# Minibinder substitutions against a Mur ligase C-terminal domain-containing protein

The target was a Mur ligase C-terminal domain-containing protein from Verrucomicrobiota.

Target sequence: MAICAAHTVGVPLDKLATILPEFKGVRRRLEVRAEARGITLVDDFGHHPSALRESIAALRAKYPGRRLWALFEPRSNTTRRGVFQNELAQSLSAADGVYITEIARKDQIDPQMRLDPKKISDDIRKAGRESFYLPGPDEILKDILPRLKSGDVVAVFTNGSFGGLVEKLADALTK

Starting binder sequence: HHLSPEEREELEEEIEELDDMIGDAEDLGYMVPDDLERQAANGEEINERLIQLLRAIIRRIRRLQAERRRVEAQL

In silico complex, binder last:
Amino acid sequence: MAICAAHTVGVPLDKLATILPEFKGVRRRLEVRAEARGITLVDDFGHHPSALRESIAALRAKYPGRRLWALFEPRSNTTRRGVFQNELAQSLSAADGVYITEIARKDQIDPQMRLDPKKISDDIRKAGRESFYLPGPDEILKDILPRLKSGDVVAVFTNGSFGGLVEKLADALTK
Amino acid sequence: HHLSPEEREELEEEIEELDDMIGDAEDLGYMVPDDLERQAANGEEINERLIQLLRAIIRRIRRLQAERRRVEAQL
């Protein structure tokens, strides 16, 4: 009786214990793309607020005490729309400094449905973090390079190429 | 390389489209774990259909990633 009841109660939990790690494991993980001048550059496919929180927490654990920059491209269909407006500001606020661009392919999104990246940047600043809203990856590259210090971790978050920003940063740091 | 600039551009565009599709599937998949984790934390009955939906999303992501690798191998 008790053994049967225990097995019945545990069946959905067994499936949950299998499927959740499988889902998290399918995602492109934090990849170190360059280490130069005491700076660590990582690349992550994260764009959902939950993914950003998980990745930033993992970076905090891996690089304790180091200043963390999050560079974010709002590119996915849900993130380009204002579905996660507040959640993105909250998750990105876990970094020490944030760069966020204009949404990718802005003209494809009804103006009233668009994410407002400038407001996200403003909200992060109100929360006491450095934050910058810039038009695109070339502007980020020019602005962040003189700010970087030995010990910094730079995490690039996008589900696309981000205009080659990771490669451009890696090149700039190693020259 | 055998690829013309036009051929390379087409493959790169296809990779970007696949990345968009993967990103969308991941966004949808994150909605499901939140519901399942909430249900477990509250002692609620776990919705089997949400588990099956998440499994289908995982399979879709893996298929898209495999296709992305096939396209990328042509570059």
């Amino acid at each position: 009786m008790a053994i049967c009841a225990a097995h019945t109660v545990g069946v959905p939990l067994d499936k949950l214990a299998t499927i959740l790690p499988e889902f998290k494991g399918v995602r492109r993980r934090l990849e170190v793309r360059a280490e130069a001048r005491g700076i660590t550059l990582v690349d992550d496919f994260g764009h959902h607020p939950s993914a950003l929180r998980e990745s930033i927490a993992a970076l905090r654990a891996k690089y304790p005490g180091r200043r963390l920059w999050a560079l974010f491209e709002p590119r996915s269909n849900t993130t380009r729309r204002g579905v996660f407006q507040n959640e993105l500001a909250q998750s990105l606020s876990a970094a020490d400094g944030v760069y966020i661009t204009e949404i990718a392919r802005k003209d494809q999104i009804d103006p009233q449905m668009r994410l407002d990246p400038k407001k996200i940047s403003d909200d992060i600043r109100k929360a006491g973090r450095e934050s910058f809203y810039l038009p695109g990856p070339d502007e980020i590259l020019k602005d962040i390079l003189p700010r970087l210090k030995s010990g910094d971790v730079v995490a690039v978050f996008t589900n696309g190429s981000f205009g080659g920003l990771v490669e451009k940063l890696a090149d700039a740091l190693t020259k | 390389h055998h690829l013309s600039p036009e051929e390379r551009e087409e493959l790169e565009e296809e990779i970007e489209e696949l990345d968009d599709m993967i990103g969308d599937a991941e966004d949808l998949g994150y909605m499901v774990p939140d519901d399942l984790e909430r249900q477990a934390a509250n002692g609620e009955e776990i919705n089997e259909r949400l588990i099956q939906l998440l499994r289908a999303i995982i399979r879709r992501i893996r298929r898209l990633q495999a296709e992305r690798r096939r396209v990328e191998a042509q570059l």

All structures and outcomes below were predicted by computation, not measured.

## Helix 1 and the target's H47 region

The first design introduced D27E and E37I into the starting binder. D27 had hydrogen-bonded to target H47, S76 and T78, while E37 grazed target L20 and K24. Binding was expected to be on par with the incumbent's, which stayed. E27 kept the same hydrogen-bond partners, suggesting room for a longer acid, although binder D24 lost contacts with target N77. I37 made no lasting contact.

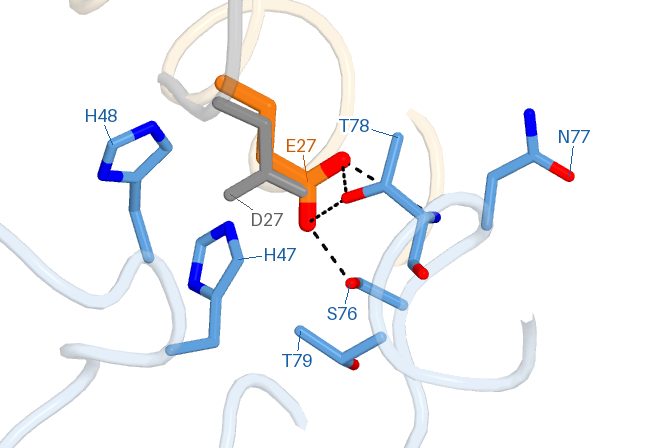
D27E near target H47, H48 and S76 to T79, with the old side chain gray, the new one orange and target residues blue. Only one of the repeated predictions is pictured each time, with dashes for its possible hydrogen bonds; the discussion ignores those that don't recur across predictions.

G23N came with Q65K. G23 had formed a backbone hydrogen bond to target H47, and Q65 had bonded to the backbone of target V26. The pair was predicted to fall behind the incumbent. Both bonds survived, and N23 reached target F45, S76 and N159, but binder D19, D24 and Y30 lost hydrogen bonds. Accommodating a polar amide may have cost more than it returned.

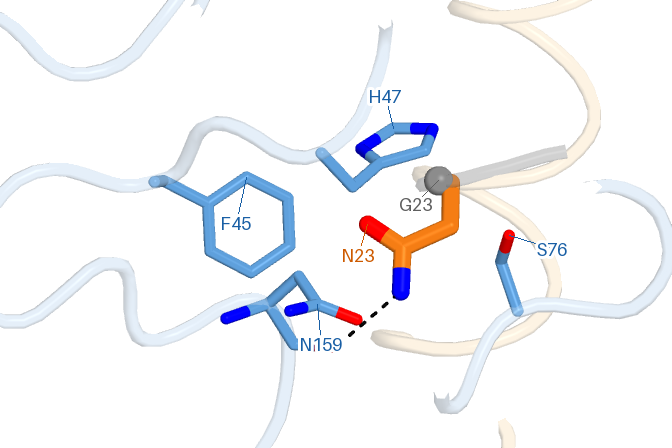
G23N with target F45, H47, S76 and N159.

E26T and G29M replaced a glutamate lying against target R27, F45 and H47 and a glycine skimming target F23. The result was likely a poorer binder than the incumbent. M29 met target F23 and V26, but T26 retained only H47, the binder shifted, and its Y30 lost hydrogen bonds to target R27 and E54. Threonine may have been too short to cover this surface.

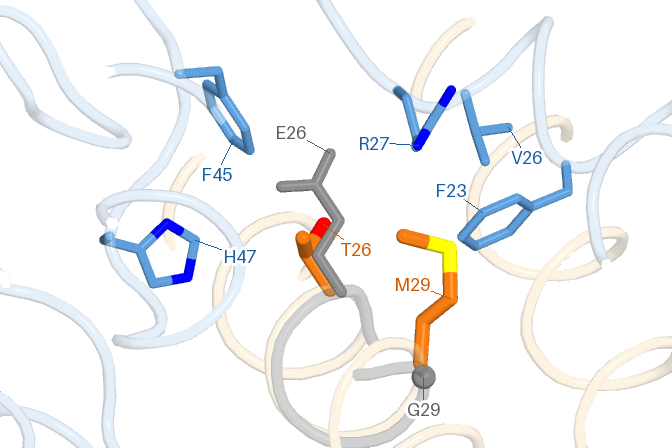
E26T and G29M with target F23, V26, R27, F45 and H47.

G23L was combined with P33E. G23 had offered only its backbone bond to target H47, while P33 rested on target L20 and F23. In the prediction, this looked like a far better binder, and it became the incumbent. L23 nestled against target F45, H47, R75 and S76, plausibly filling space that glycine had left empty. E33 kept proline's contacts and added a salt bridge to target R27, despite lying near the like-charged target E54. Either substitution, or both, could explain the gain.

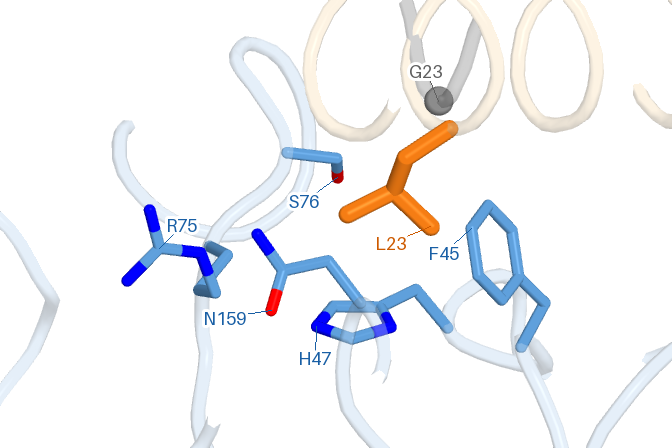
G23L with target F45, H47, R75, S76 and N159.

## The loop, helix 2 and their partners in helix 1

E45Q and R62K altered a loop residue with no persistent contact and an arginine that touched target V26 and formed a salt bridge with target E22. The change was predicted to be neutral for binding, and the incumbent stood. Q45 remained unengaged, while K62 preserved the salt bridge and V26 contact, so either basic side chain seemed adequate.

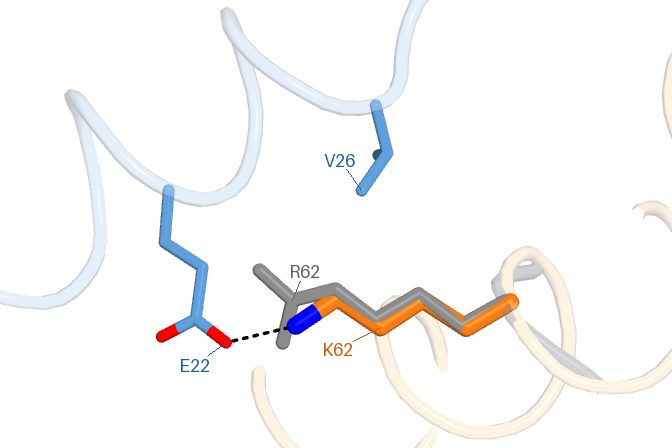
R62K with target E22 and V26.

D20Y accompanied R55I. D20 had formed salt bridges with target R75 and R105 and a hydrogen bond with target N159, and R55 had lain against target I19. The computed outcome against the incumbent was strongly negative. I55 still met I19, but Y20 only brushed target T78, and binder E16 lost its salt bridge to target R75. Removing the acid that paired with the arginines was the likelier cause.

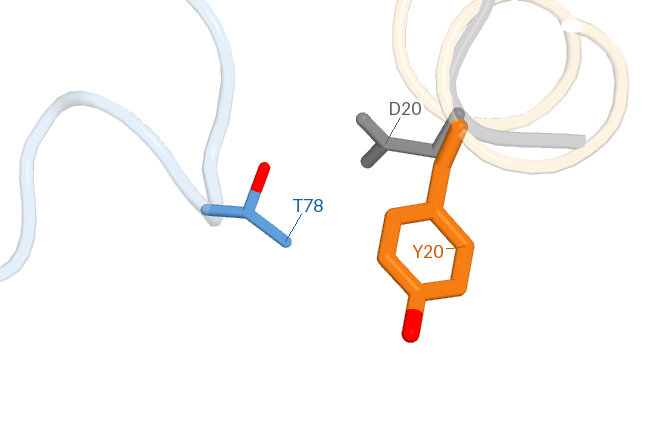
D20Y with target T78, the old binder overlaid on the new pose.

The next design carried D19A and L54H. D19 had contacted target F45 and N159, and L54 had contacted target I19 and F23. Binding was expected to be much weaker than the incumbent's. A19 kept both neighbors, whereas H54 lost F23, and the salt bridge from binder E33 to target R27 disappeared. A polar ring probably suited this hydrophobic patch poorly, though D19A may have contributed.

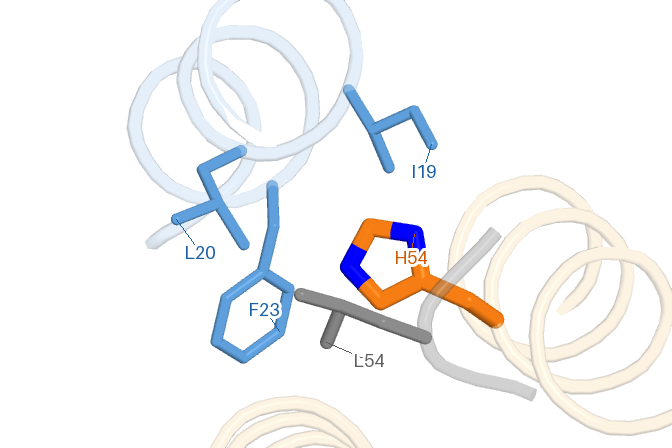
L54H with target I19, L20 and F23.

## The target's F23 and R27 surface and its flanks

E26L and E37L replaced glutamates, the first lying against target R27 and F45 and the second at the fringe of target L20. This design was predicted to come out ahead and became the incumbent, retaining G23L and P33E. L26 added target F23 to its contacts, while L37 stayed peripheral. A nonpolar side chain between the phenylalanines plausibly outweighed the lost bonds from binder Y30 to target E54 and binder R62 to target E22, although E26L was never tried alone.

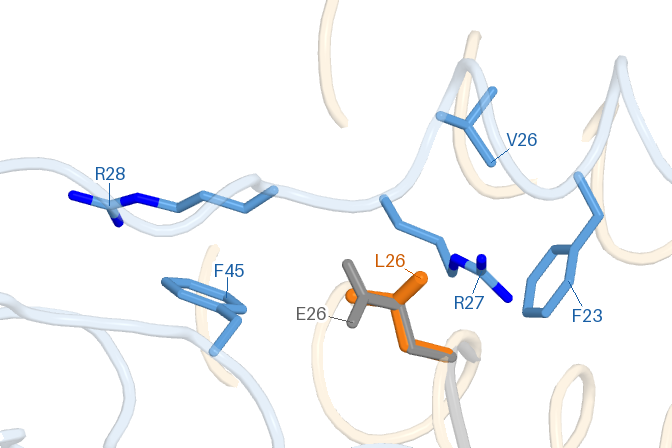
E26L with target F23, V26, R27, R28 and F45.

Y30T was paired with L36S. Y30 had spanned target F23, R27, H48 and A51, hydrogen-bonding to R27, and L36 had rested on target L16. The variant was likely a poorer binder than the incumbent. T30 reached only H48, and S36 scarcely met L16. Both smaller side chains presumably left nonpolar surface uncovered.

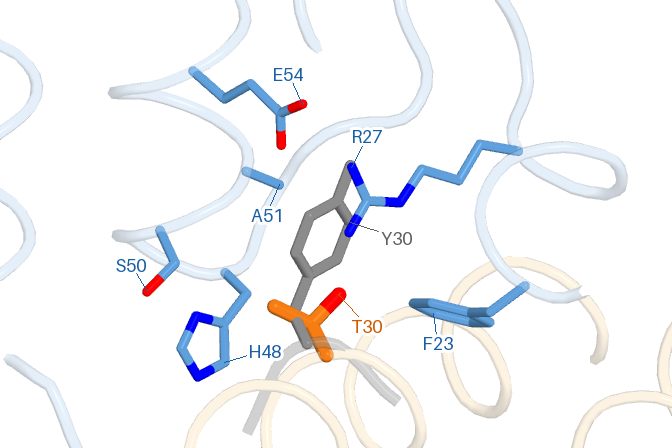
Y30T with target F23, R27, H48, S50, A51 and E54.

E16Q and I51Y changed a salt-bridge partner of target R75 and an isoleucine touching target P12 and K15. The modelled variant looked neither better nor worse than the incumbent and was not adopted. Q16 traded the salt bridge for a hydrogen bond to target S161, while Y51 lay along target V11, K15 and I19. Both positions may have been tolerant, or their effects may have cancelled.

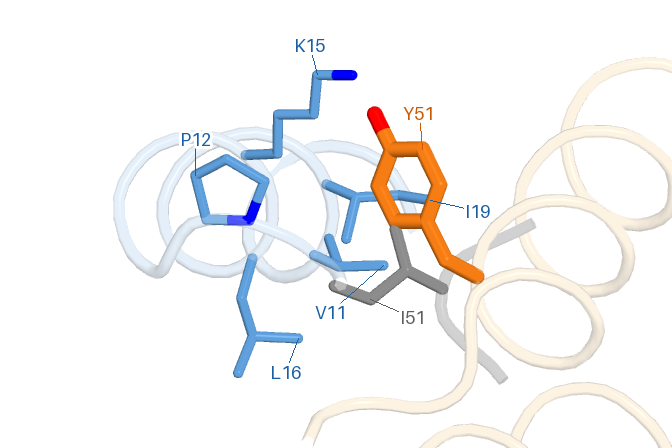
I51Y with target V11, P12, K15, L16 and I19.

## Helix 1 and the target's F45, R75 and R105

I22L and L23P altered neighbors that had both contacted target F45, with L23 also meeting target H47, R75 and S76. The change was predicted to hurt binding severely. Both positions lost F45, and P23 also lost R75. Proline lacks a backbone amide hydrogen and may have distorted the helix, in addition to removing leucine's bulk.

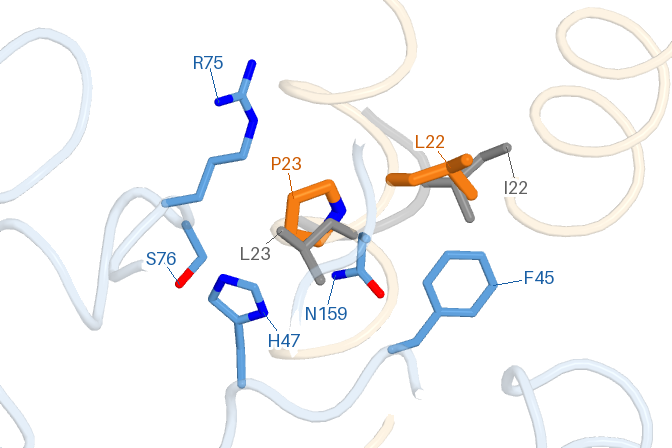
L23P and I22L with target F45, H47, R75, S76 and N159.

E16Q returned, now with D20T. Both original acids had paired with target R75, and D20 had also engaged target R105 and N159. The computed outcome was sharply negative relative to the incumbent. Neither new residue held a contact, and the binder shifted. Because E16Q had been tolerated alongside I51Y, suspicion fell on D20T or on removing both charges together.

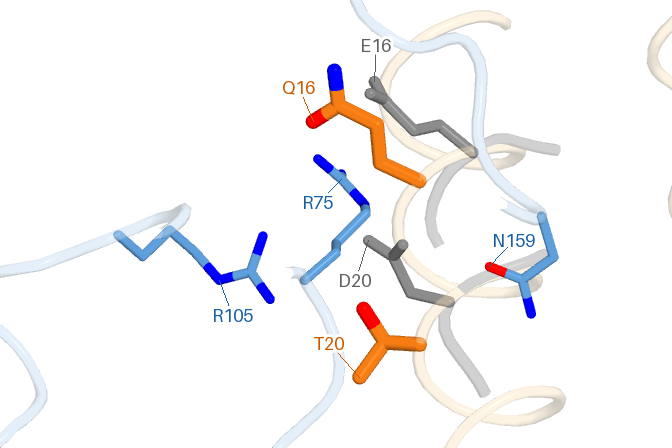
D20T and E16Q with target R75, R105 and N159.

D20S was combined with D24H. D20 had engaged the same target arginines and N159, while D24 had hydrogen-bonded to the side chain and backbone of target N77. Binding was expected to be far weaker than the incumbent's. Neither replacement kept a stable contact, the binder moved, and its D27 lost bonds to target H48 and S76. These aspartates probably helped hold helix 1 in register.

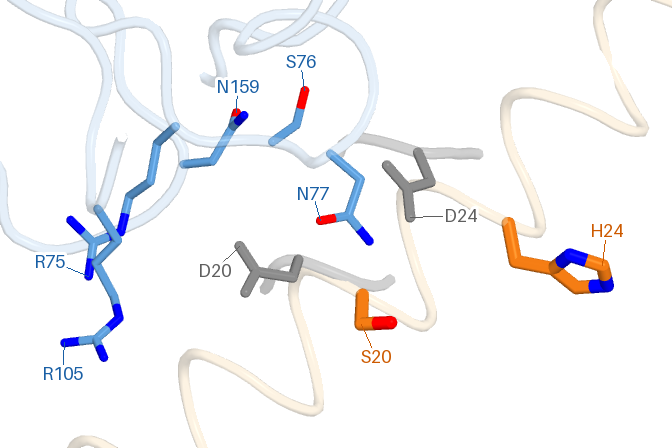
D20S and D24H with target R75, S76, N77, R105 and N159.

D20F and L28G replaced the arginine-binding aspartate and a leucine that only grazed target T78. The design was predicted to fall far behind the incumbent. It could not be placed reliably on the target, so its contacts offered no explanation. Phenylalanine cannot form salt bridges and glycine tends to destabilize helices, so both may have mattered.

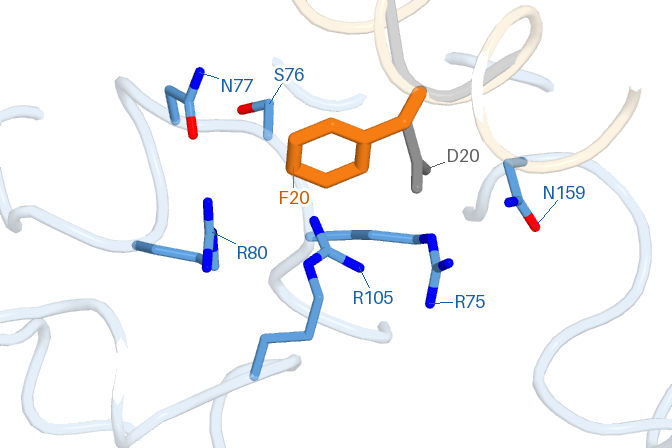
D20F with target R75, S76, N77, R80, R105 and N159, the variant overlaid on the earlier design's pose.

## Helix 1 and the target's S76 to T79 segment

D20E and D27E lengthened two acids. D20 had bonded to target R75, R105 and N159, and D27 to target S76, T79 and the H48 backbone. This was likely a much poorer binder than the incumbent. E20 kept only R105, E27 moved to target N77 and T78, and binder L23 lost target F45 and R75. D27E had been tolerated with E37I in the starting binder, which suggested, without proving, that position 20 needed aspartate's length as well as its charge.

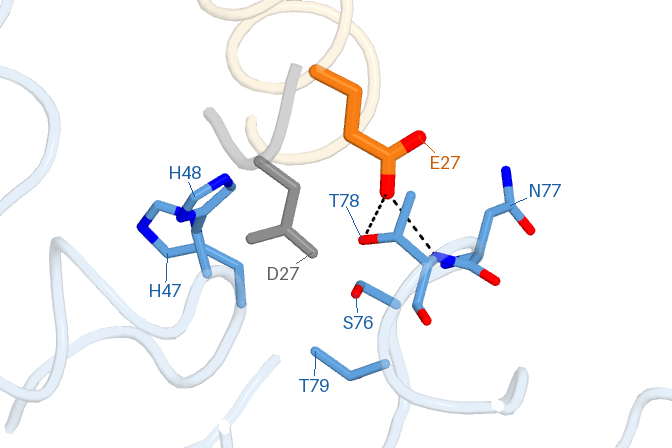
D27E with target H47, H48, S76, N77, T78 and T79.

D27H came with I46W. D27 had held those same hydrogen bonds, and loop residue I46 had touched target P12 and L13. The modelled variant looked like a far worse binder than the incumbent. H27 merely brushed target F84, and W46 kept only P12. Histidine apparently could not reproduce the carboxylate's bonding, though the bulky tryptophan may also have fitted poorly.

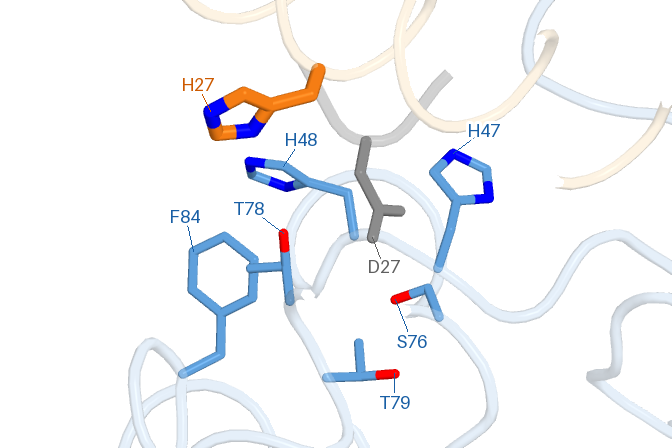
D27H with target H47, H48, S76, T78, T79 and F84.

L28M and I61T changed a residue at the edge of target T78 and one resting on target V26. The change was predicted to be neutral for binding, and the incumbent remained. M28 had no persistent contact, while T61 still met V26, suggesting that neither original side chain was critical.

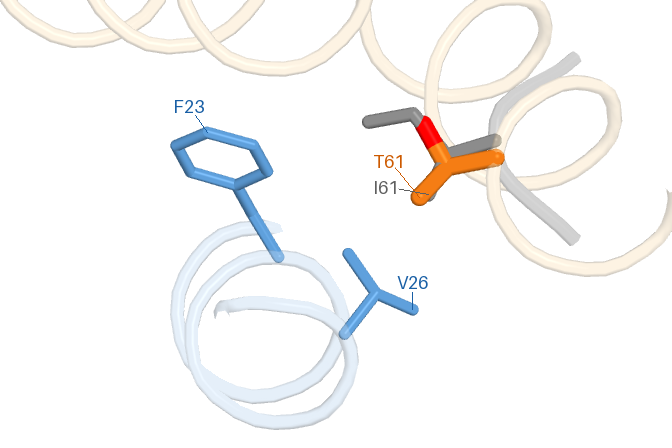
I61T with target F23 and V26.

## What the predictions favor

The best design carried G23L, E26L, P33E and E37L. It was predicted to bind far better than the starting binder, with a confidently modelled interface.

Final binder sequence: HHLSPEEREELEEEIEELDDMILDALDLGYMVEDDLLRQAANGEEINERLIQLLRAIIRRIRRLQAERRRVEAQL

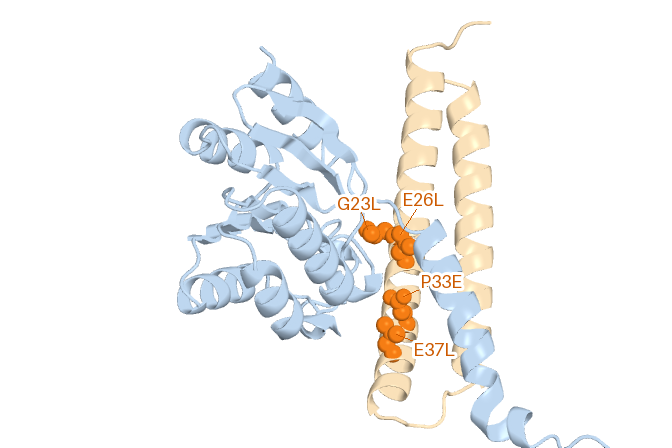
The final complex, with the target pale blue, the binder pale orange and side chains that differ from the start as orange spheres.

Because substitutions came in pairs, single-position preferences remain inferences. The clearest was for aspartate at binder position 20, facing target R75, R105 and N159: every design that replaced it, even with glutamate, was predicted to bind far worse. The predictions also favored acids at binder positions 24 and 27 to accept hydrogen bonds around target S76 to T79.

Beside these polar anchors, they favored leucines at binder positions 23 and 26 against target F45 and its neighbors, a large aromatic at 30, and a hydrophobic residue at 54 against target I19 and F23. Glutamate at binder position 33 may add a useful salt bridge to target R27. Binder positions 37, 45, 51, 61 and 62 appeared more forgiving.

The predictions argued against asparagine or proline at binder position 23, short polar side chains at 26, 30 and 36, and histidine at 24, 27 or 54.